Designing an antibody Fv against a Winogradskyella STAS/SEC14 domain-containing protein

The binder covered a surface of the Winogradskyella STAS/SEC14 domain-containing protein formed by an N-terminal strand, a helical stretch and the loops following each. This surface mixed hydrophobic side chains with charged and polar ones.

Target sequence: MSAVRYLDLDISEIFLFDNYIIDQIKEGVHVEPYFNDLMQNIIHKYYYNKPFVYITNRVFSDSINPSDYTEIKGINNLIAFAVVTTDKIVNKNTKETHFFNKAYKIFNTIDEAVTWSDDIFLIKQAEINRS

Starting Fv: VH: EVQLQQSGPELVQPGASVKISCKTSGYSENKYGTHWVKQSHGKSLEWIGGIYDPDWSISYKQSFKDKATLTVDKSSSTAYMELNSLTSEDSAVYYCATTVVDYWGQGTLVTVSA VL: DILLTQSPAILSVSPGERVSFSCRASQSIPKFSHWFQQRINGSPRLLIEYTKVLESGIPSRFSGSGSGTDFTLTINSVESEDIADYYCQQEDGKVITFGSGTKLEIK

The predicted pose of the binder on its target:
Amino acid sequence: MSAVRYLDLDISEIFLFDNYIIDQIKEGVHVEPYFNDLMQNIIHKYYYNKPFVYITNRVFSDSINPSDYTEIKGINNLIAFAVVTTDKIVNKNTKETHFFNKAYKIFNTIDEAVTWSDDIFLIKQAEINRS
Amino acid sequence: EVQLQQSGPELVQPGASVKISCKTSGYSENKYGTHWVKQSHGKSLEWIGGIYDPDWSISYKQSFKDKATLTVDKSSSTAYMELNSLTSEDSAVYYCATTVVDYWGQGTLVTVSA
Amino acid sequence: DILLTQSPAILSVSPGERVSFSCRASQSIPKFSHWFQQRINGSPRLLIEYTKVLESGIPSRFSGSGSGTDFTLTINSVESEDIADYYCQQEDGKVITFGSGTKLEIK
Repeated sequence: MSAVRYLDLDISEIFLFDNYIIDQIKEGVHVEPYFNDLMQNIIHKYYYNKPFVYITNRVFSDSINPSDYTEIKGINNLIAFAVVTTDKIVNKNTKETHFFNKAYKIFNTIDEAVTWSDDIFLIKQAEINRS
Repeated sequence: EVQLQQSGPELVQPGASVKISCKTSGYSENKYGTHWVKQSHGKSLEWIGGIYDPDWSISYKQSFKDKATLTVDKSSSTAYMELNSLTSEDSAVYYCATTVVDYWGQGTLVTVSA
Repeated sequence: DILLTQSPAILSVSPGERVSFSCRASQSIPKFSHWFQQRINGSPRLLIEYTKVLESGIPSRFSGSGSGTDFTLTINSVESEDIADYYCQQEDGKVITFGSGTKLEIK
């Protein structure tokens, strides 16, 4: 699977796929408020009214702040949000949860998050087909 | 590859209207939302407005709200811009572009006769 | 509304020289700029997104930088094919604004 677009920014590498985004936060970088403004613009531009999944790869990040993605989590066409981390405290035995009727889950690997994203879109397609 | 093909040049009289077309071709179904941009001779690019898929919402620059009308024909994947009440100040090249602003049409020259 | 002011209006340089294009925004949000090239009788062509991200197929002699309200496009060794007008551009919601433009001439 290859990205449709790649953006190498100061704080993150952004991989834009057809149905999901991966942000890969660079080592030693703390997510700041302007990142949310930037990502909202990218999302509006590339995923305008199209359902998508947001995946943040935090394997190289020292911390995950619960408020880091508050504005992104509120975006109407976001259907699921995934965190990829090897932080044992955060990653211990997590279940899928929900916020604003969007799915949320933490994974050890990008591959698991991508597989989950594909499953979310299969469920959405099955809902459409029942009509 | 995504391509935007615009209608040909127009020579019109003052007070008339003109309708410019922009046909999008490529692999994205329902991806014929467009921006429209004006460029008078020797001047900068000026955004007119945009029409966005899939909800077909429309946004105009305030100065163009009474001048331009944006529409689409879904069956032909074609966007349109109509300019009304033409004056010599409307003589320009008009471009369409994709909503991501990465692909542009070839431009349509509109000349309003003196 | 955002106003984007580019200076100078005209840059005249020799082949092989380094040239920089300046763009100043009237507001500090958004904090990034995009850059377009327009050759004579051509359509605008996207060069750079989000201040520094070079578009696929654009020569590496082009680069972008900036922060706040000040943005710069640089060509580190100008070639004759670079004769064009250059525009910065920003988005604020659905509203798009283009800069005033800078013309590059080769001596």

Binder residues are labelled heavy or light and numbered sequentially along each chain; unlabelled residues belong to the target. At the start, light Tyr50 lay against Leu7 on the strand and the helical residues Leu38, Asn41 and Ile42. Light Glu49, light Glu55 and light Lys52 supplied salt bridges, while heavy CDR-H2 met the loop bearing Tyr48 and Asn49.

Each mutant was made from the best design so far, called the parent. All structures and binding outcomes here were computed, and none was measured by experiment.

1. Judged against the parent, light p.Tyr50Thr conferred diminished predicted binding. The tyrosine in CDR-L2 had packed against Leu7, Leu38, Asn41 and Ile42 and hydrogen-bonded to Asn41. The mutant could not be placed reliably on the target. Threonine was probably too short to span strand and helix as the aromatic ring had done, and the edit was dropped.

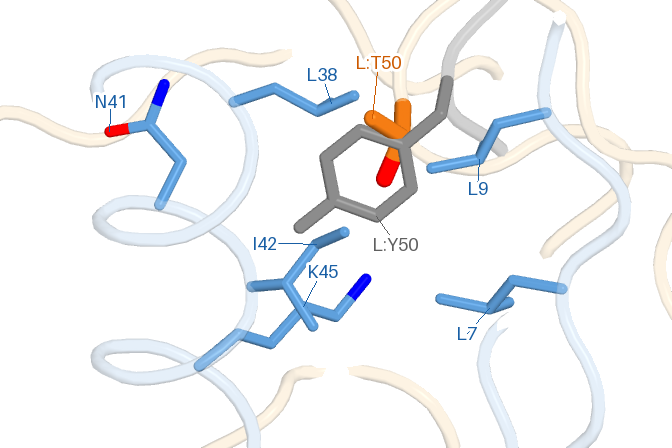
Light p.Tyr50Thr, with the old side chain in gray, the new one in orange, and target residues including Leu7, Leu38, Asn41 and Ile42 in blue. The close-ups each come from a single predicted structure, whose polar contacts are dashed; the text follows the consensus of the predictions, so the two can differ.

2. With light p.Val53Leu, the modelled hold of the binder on the target loosened. This CDR-L2 valine had rested against Leu7 and Leu9, where the strand gave way to a loop. Leucine preserved the hydrophobic character, yet gave no dependable model of the complex, so the contacts left the loss unexplained. The valine stayed.

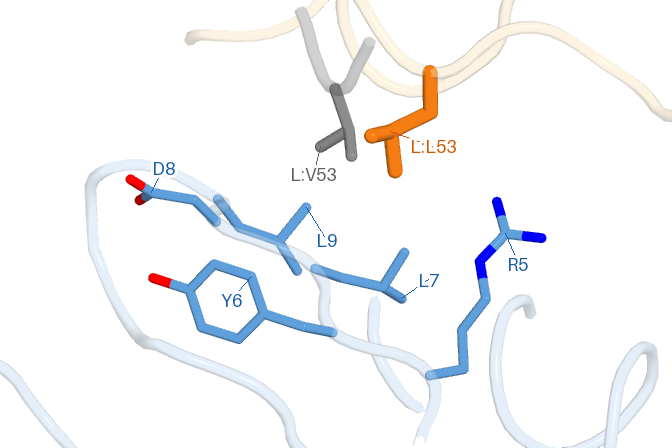
Light p.Val53Leu beside the target segment from Arg5 to Leu9.

3. The heavy p.Asp102Gly mutant's predicted engagement with the target faded. The CDR-H3 aspartate had only grazed Arg5, and the mutant's position on the target was uncertain. Glycine may have cost a weak electrostatic attraction or made the loop too flexible, though neither explanation was established. The parent was retained.

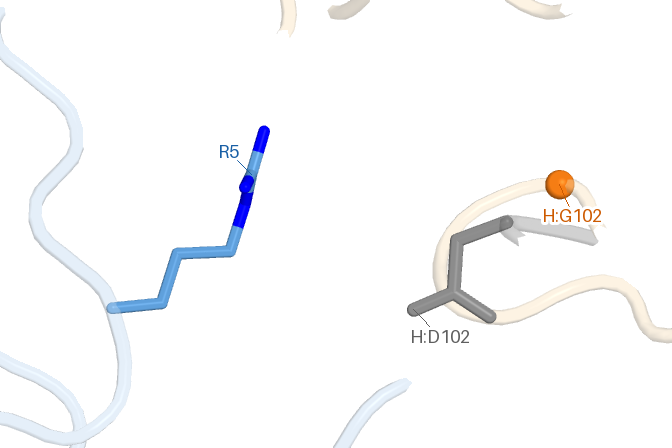
Heavy p.Asp102Gly shown with target Arg5.

4. Predicted affinity for light p.Gly93Ala was compromised. The glycine in CDR-L3 had made only marginal contact with His44, and no trustworthy arrangement emerged with alanine. Glycine can adopt backbone angles that other residues find costly, so the added methyl group may have disturbed the loop's shape. The edit was discarded.

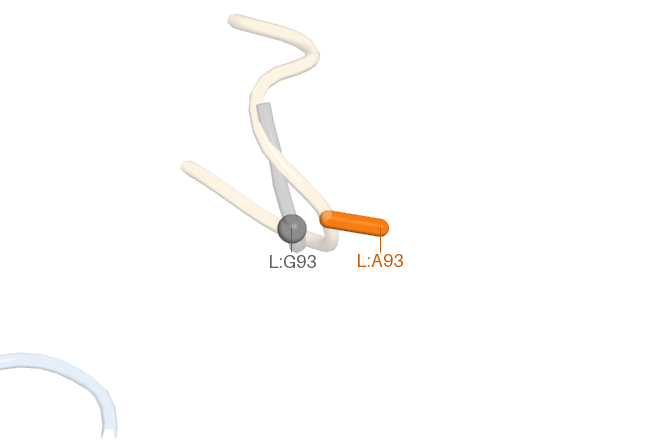
Light p.Gly93Ala laid onto the parent's pose, with no target residue close enough to draw.

5. Computed against the parent, heavy p.Asp53Thr was negative for binding. The CDR-H2 aspartate had just brushed Tyr48, while the mutant had no reliable placement. So slight a contact explained little, although threonine branches next to the backbone and might have strained the loop. The aspartate remained.

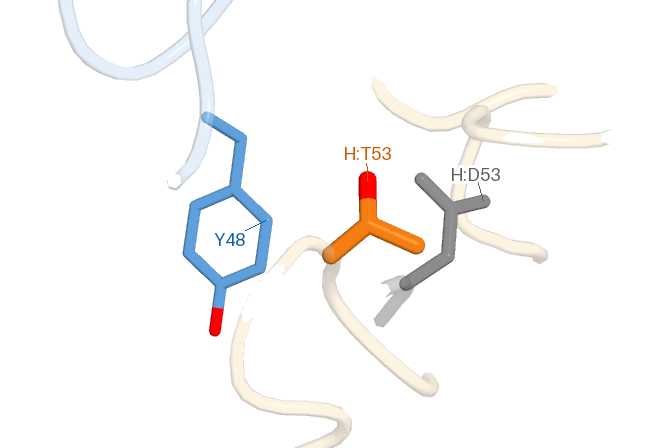
Heavy p.Asp53Thr laid onto the parent's pose, near target Tyr48.

6. Relative to the parent, light p.Val53Met conferred essentially no change in predicted binding. Methionine kept the valine's contact with Leu7 but not with Leu9, and the binder shifted. Heavy Glu29, heavy Asn30 and heavy Lys31 gained hydrogen bonds to Asn49, Tyr48 and the His44 backbone, respectively. Meanwhile, light Phe32 left Asn41, and the salt bridges from light Lys52 to Asp10 and light Glu55 to Arg5 broke. Gains and losses apparently cancelled, and the parent stood.

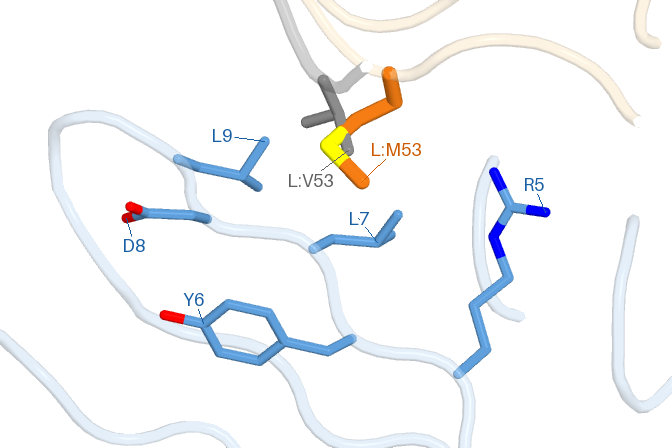
Light p.Val53Met with target residues Arg5 through Leu9.

7. With heavy p.Pro54Leu, the binder's computed hold was about unchanged. The CDR-H2 proline had packed against Tyr48 and Asn49, whereas leucine only skimmed His44. Giving up that packing at no clear cost suggested that the proline was not a major anchor. The edit was not carried forward.

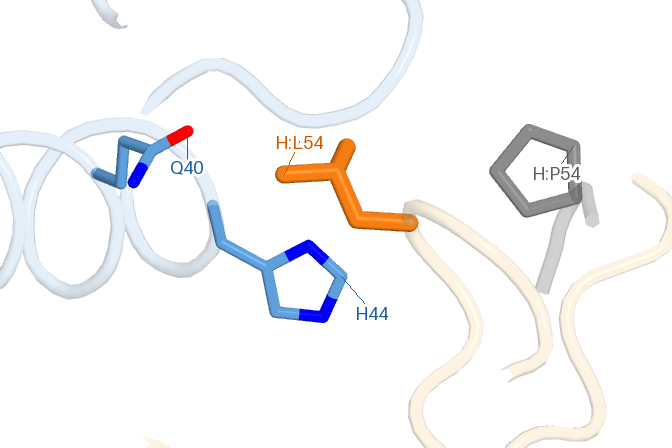
Heavy p.Pro54Leu near target Gln40 and His44, with the parent laid onto the mutant's pose.

8. The heavy p.Tyr52Asp mutant's engagement with the target was predicted to intensify. The CDR-H2 tyrosine had leaned on Tyr48, which the aspartate scarcely reached; elsewhere, light Lys52 gained packing against Leu9. The local contacts did not explain the improvement, although removing a bulky ring may have let the binder settle more comfortably. This mutant became the parent.

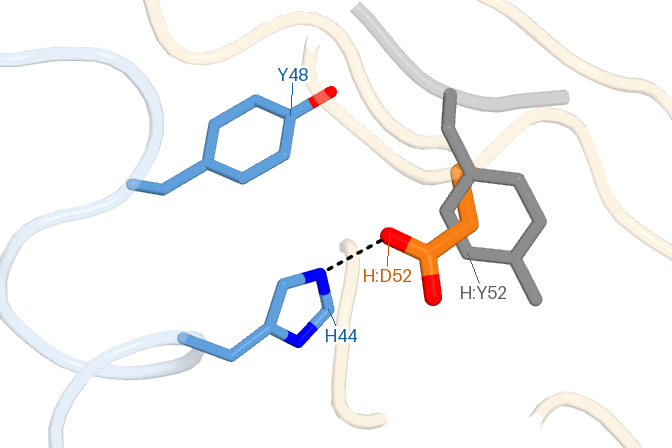
Heavy p.Tyr52Asp near target His44 and Tyr48, with the earlier binder laid onto the mutant's pose.

9. Predicted affinity for heavy p.Asp53Thr, now made in the new parent, was again compromised. Here the aspartate had used its backbone to hydrogen-bond to Tyr48, and the mutant once more lacked a credible placement. Threonine has the same backbone groups, so an effect on loop conformation seemed plausible. The edit was rejected.

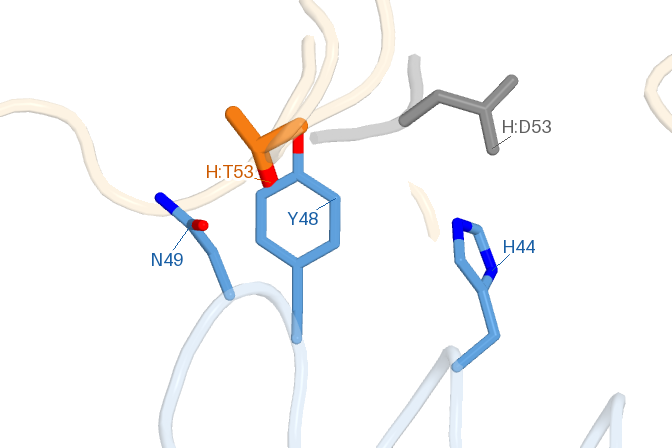
Heavy p.Asp53Thr laid onto the parent's pose, with target His44, Tyr48 and Asn49.

10. The computed outcome of light p.Val53Asn was positive for binding. In this parent, valine had packed only against Leu7. Asparagine kept that contact, added packing against Asp8 and hydrogen-bonded to the Asp8 backbone. A short amide suits the exposed backbone of a strand, and it probably offered something that leucine and methionine could not. Elsewhere, heavy Thr99 gained packing with His44, light Phe32 with Leu9 and light Glu49 with Leu7. Asn41 lost its packing with light Phe32 and its hydrogen bond with light Tyr50, and heavy Asp53 lost its backbone bond to Tyr48. The edit joined heavy p.Tyr52Asp in the parent.

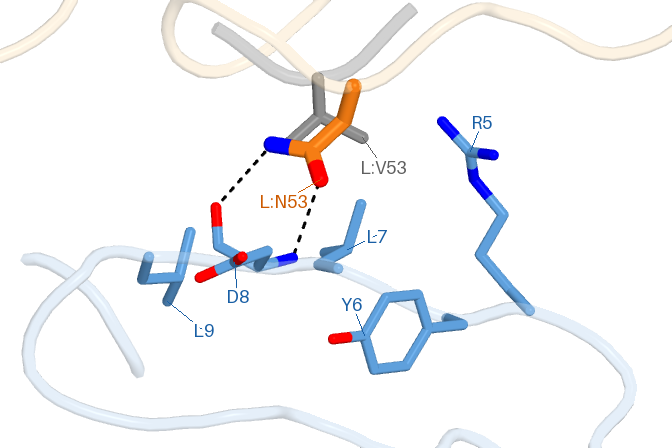
Light p.Val53Asn alongside target Arg5, Tyr6, Leu7, Asp8 and Leu9.

11. Judged against the parent, heavy p.Asp53Leu conferred no appreciable change in modelled binding. Both side chains packed against Tyr48. Light Tyr50 recovered its Leu7 contact and its hydrogen bond to Asn41, light Glu91 also bonded to Asn41, and heavy Kys31 lost its packing with Tyr48. The tolerance of leucine suggested that charge was dispensable here and that threonine's shape had been the difficulty. The parent kept its aspartate.

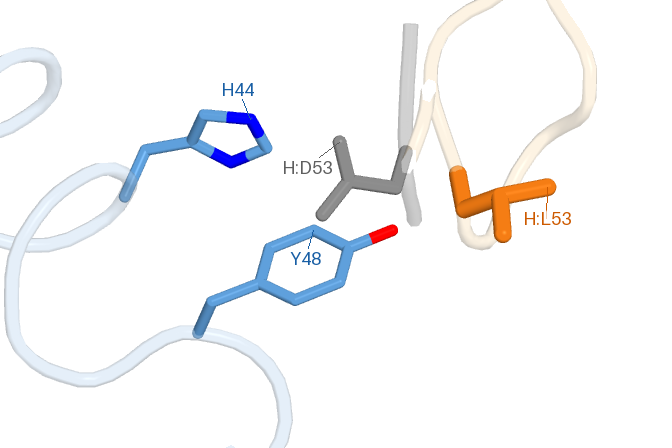
Heavy p.Asp53Leu with target His44 and Tyr48.

12. With heavy p.Tyr32Phe, the predicted hold on the target stayed much the same. The CDR-H1 tyrosine had lightly touched Tyr48, and phenylalanine made no persistent contact. The hydroxyl group appeared to contribute little at this edge of the interface, and the edit was not kept.

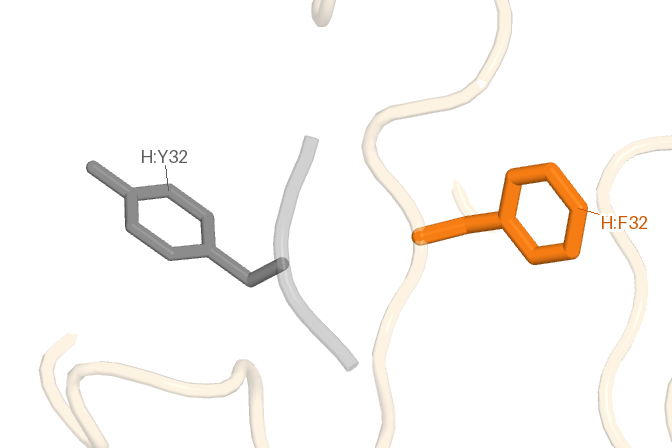
Heavy p.Tyr32Phe with the parent laid onto the mutant's pose and no target residue near enough to draw.

13. The light p.Asn53Arg mutant's predicted engagement faded sharply. Asparagine had fitted against Leu7 and Asp8 and bonded to the Asp8 backbone, whereas arginine yielded no reliable complex. Length alone seemed an incomplete explanation, since methionine had been tolerated earlier. A large, positively charged group near Arg5 may have added repulsion to the loss of the amide. Asparagine was retained.

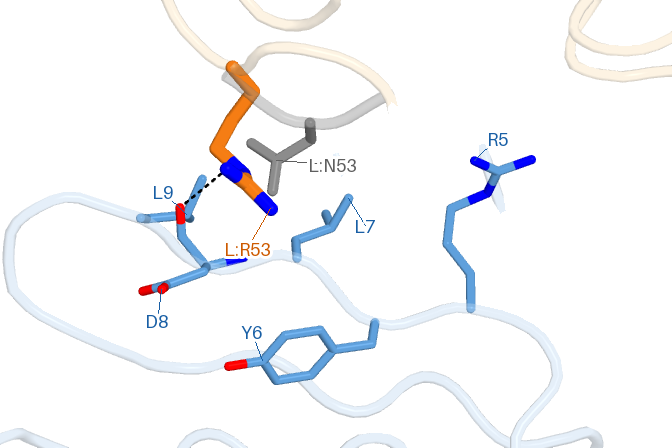
Light p.Asn53Arg beside target residues Arg5 through Leu9.

14. Modelled affinity for light p.Tyr50Thr, repeated in the current parent, was compromised. Tyrosine had packed against Leu9, Leu38 and Ile42; threonine reached the leucines but not Ile42. Light Glu49 and light Glu55 both lost their salt bridges to Arg5, and light Glu49 also left Leu7. New packing of heavy Val100 with Asn41 and light Phe32 with Tyr34, plus a hydrogen bond from light Glu91 to Asn41, did not compensate. The ring probably helped seat the light chain against the strand, and it stayed.

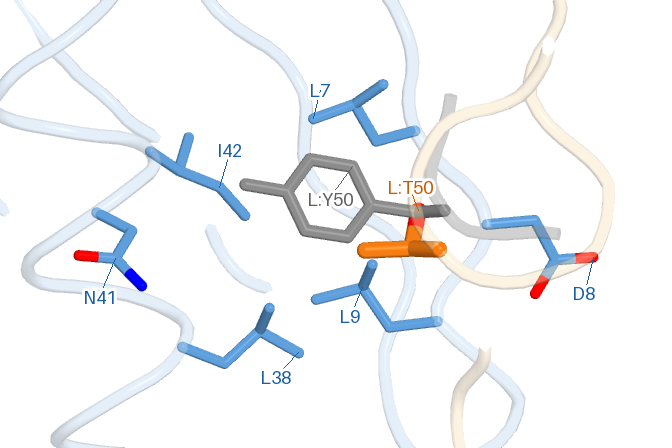
Light p.Tyr50Thr among target residues including Leu7, Leu9, Leu38 and Ile42.

15. Computed against the parent, light p.Lys52Tyr was roughly flat for binding. The CDR-L2 lysine had packed against Asp8 and formed salt bridges with Asp8 and Asp10. Tyrosine packed against both and hydrogen-bonded to Asp10, which apparently made up for the lost charge pairing. The lysine remained in the parent.

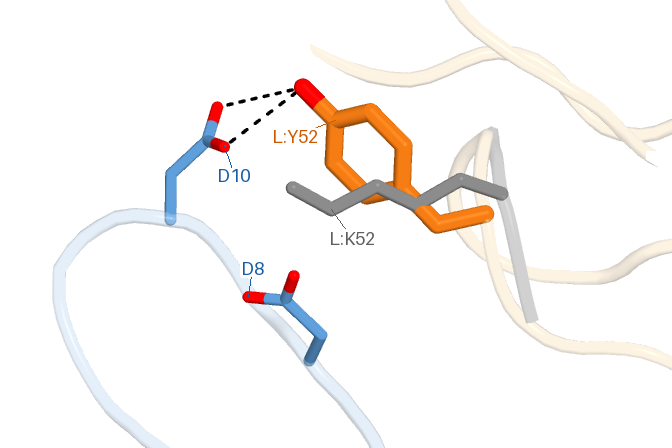
Light p.Lys52Tyr with target Asp8 and Asp10.

16. Compared with the parent, light p.Pro30His conferred improved predicted binding. The CDR-L1 proline had made no lasting contact, whereas histidine packed against Tyr34 on the helix. Heavy Asp53 regained its backbone bond to Tyr48, and light Tyr50 regained its Leu7 packing and Asn41 hydrogen bond. Heavy Lys31 lost packing with Tyr48, as did light Phe32 with Leu9. The contact between the two rings plausibly helped, though removing proline may also have relaxed the loop. The edit was kept.

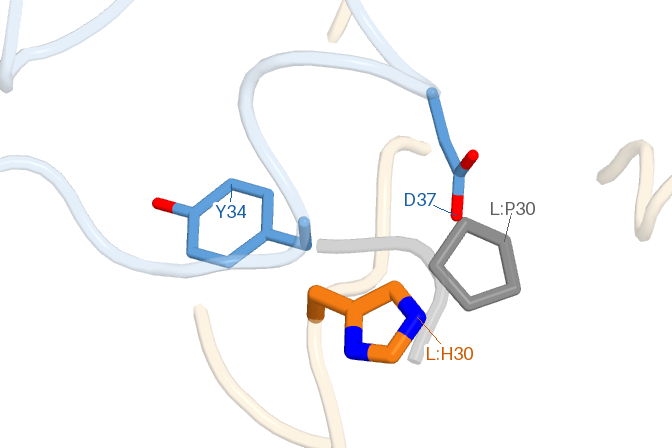
Light p.Pro30His near target Tyr34 and Asp37, with the earlier binder laid onto the mutant's pose.

The best design overall combined heavy p.Tyr52Asp, light p.Val53Asn and light p.Pro30His. Its predicted binding was far better than that of the starting Fv, and its interface was modelled with moderate confidence.

Final Fv: VH: EVQLQQSGPELVQPGASVKISCKTSGYSENKYGTHWVKQSHGKSLEWIGGIDDPDWSISYKQSFKDKATLTVDKSSSTAYMELNSLTSEDSAVYYCATTVVDYWGQGTLVTVSA VL: DILLTQSPAILSVSPGERVSFSCRASQSIHKFSHWFQQRINGSPRLLIEYTKNLESGIPSRFSGSGSGTDFTLTINSVESEDIADYYCQQEDGKVITFGSGTKLEIK

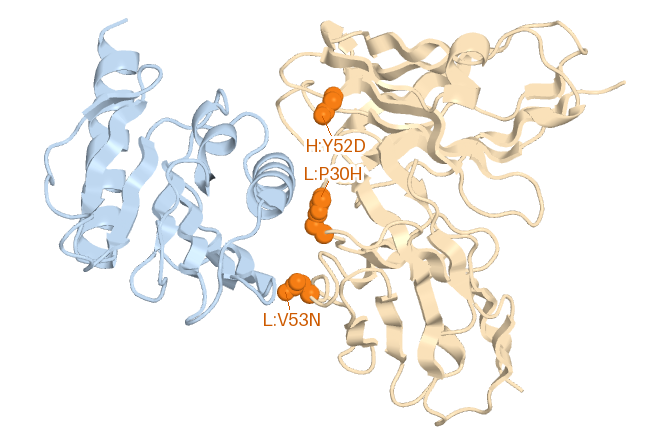
The whole final complex, with the target in pale blue, the binder in pale orange and the side chains that differ from the start as orange spheres.

The predictions favored a large aromatic side chain at light position 50, covering Leu7, Leu38 and Ile42 and bonding to Asn41. Beside it they favored a short amide at light 53, able to reach the Asp8 backbone, and a histidine ring at light 30 against Tyr34. Light 52 accepted either lysine or tyrosine opposite Asp8 and Asp10. Light Glu49 paired with Arg5 and Lys45, and light Glu55 with Arg5, although no edit tested these acids directly.

On the heavy chain, the predictions preferred aspartate to tyrosine at position 52, where it hydrogen-bonded to His44 in the final model, and accepted aspartate or leucine at 53 against Tyr48. They disfavored threonine at light 50 or heavy 53, alanine at light 93, glycine at heavy 102, and leucine or, above all, arginine at light 53.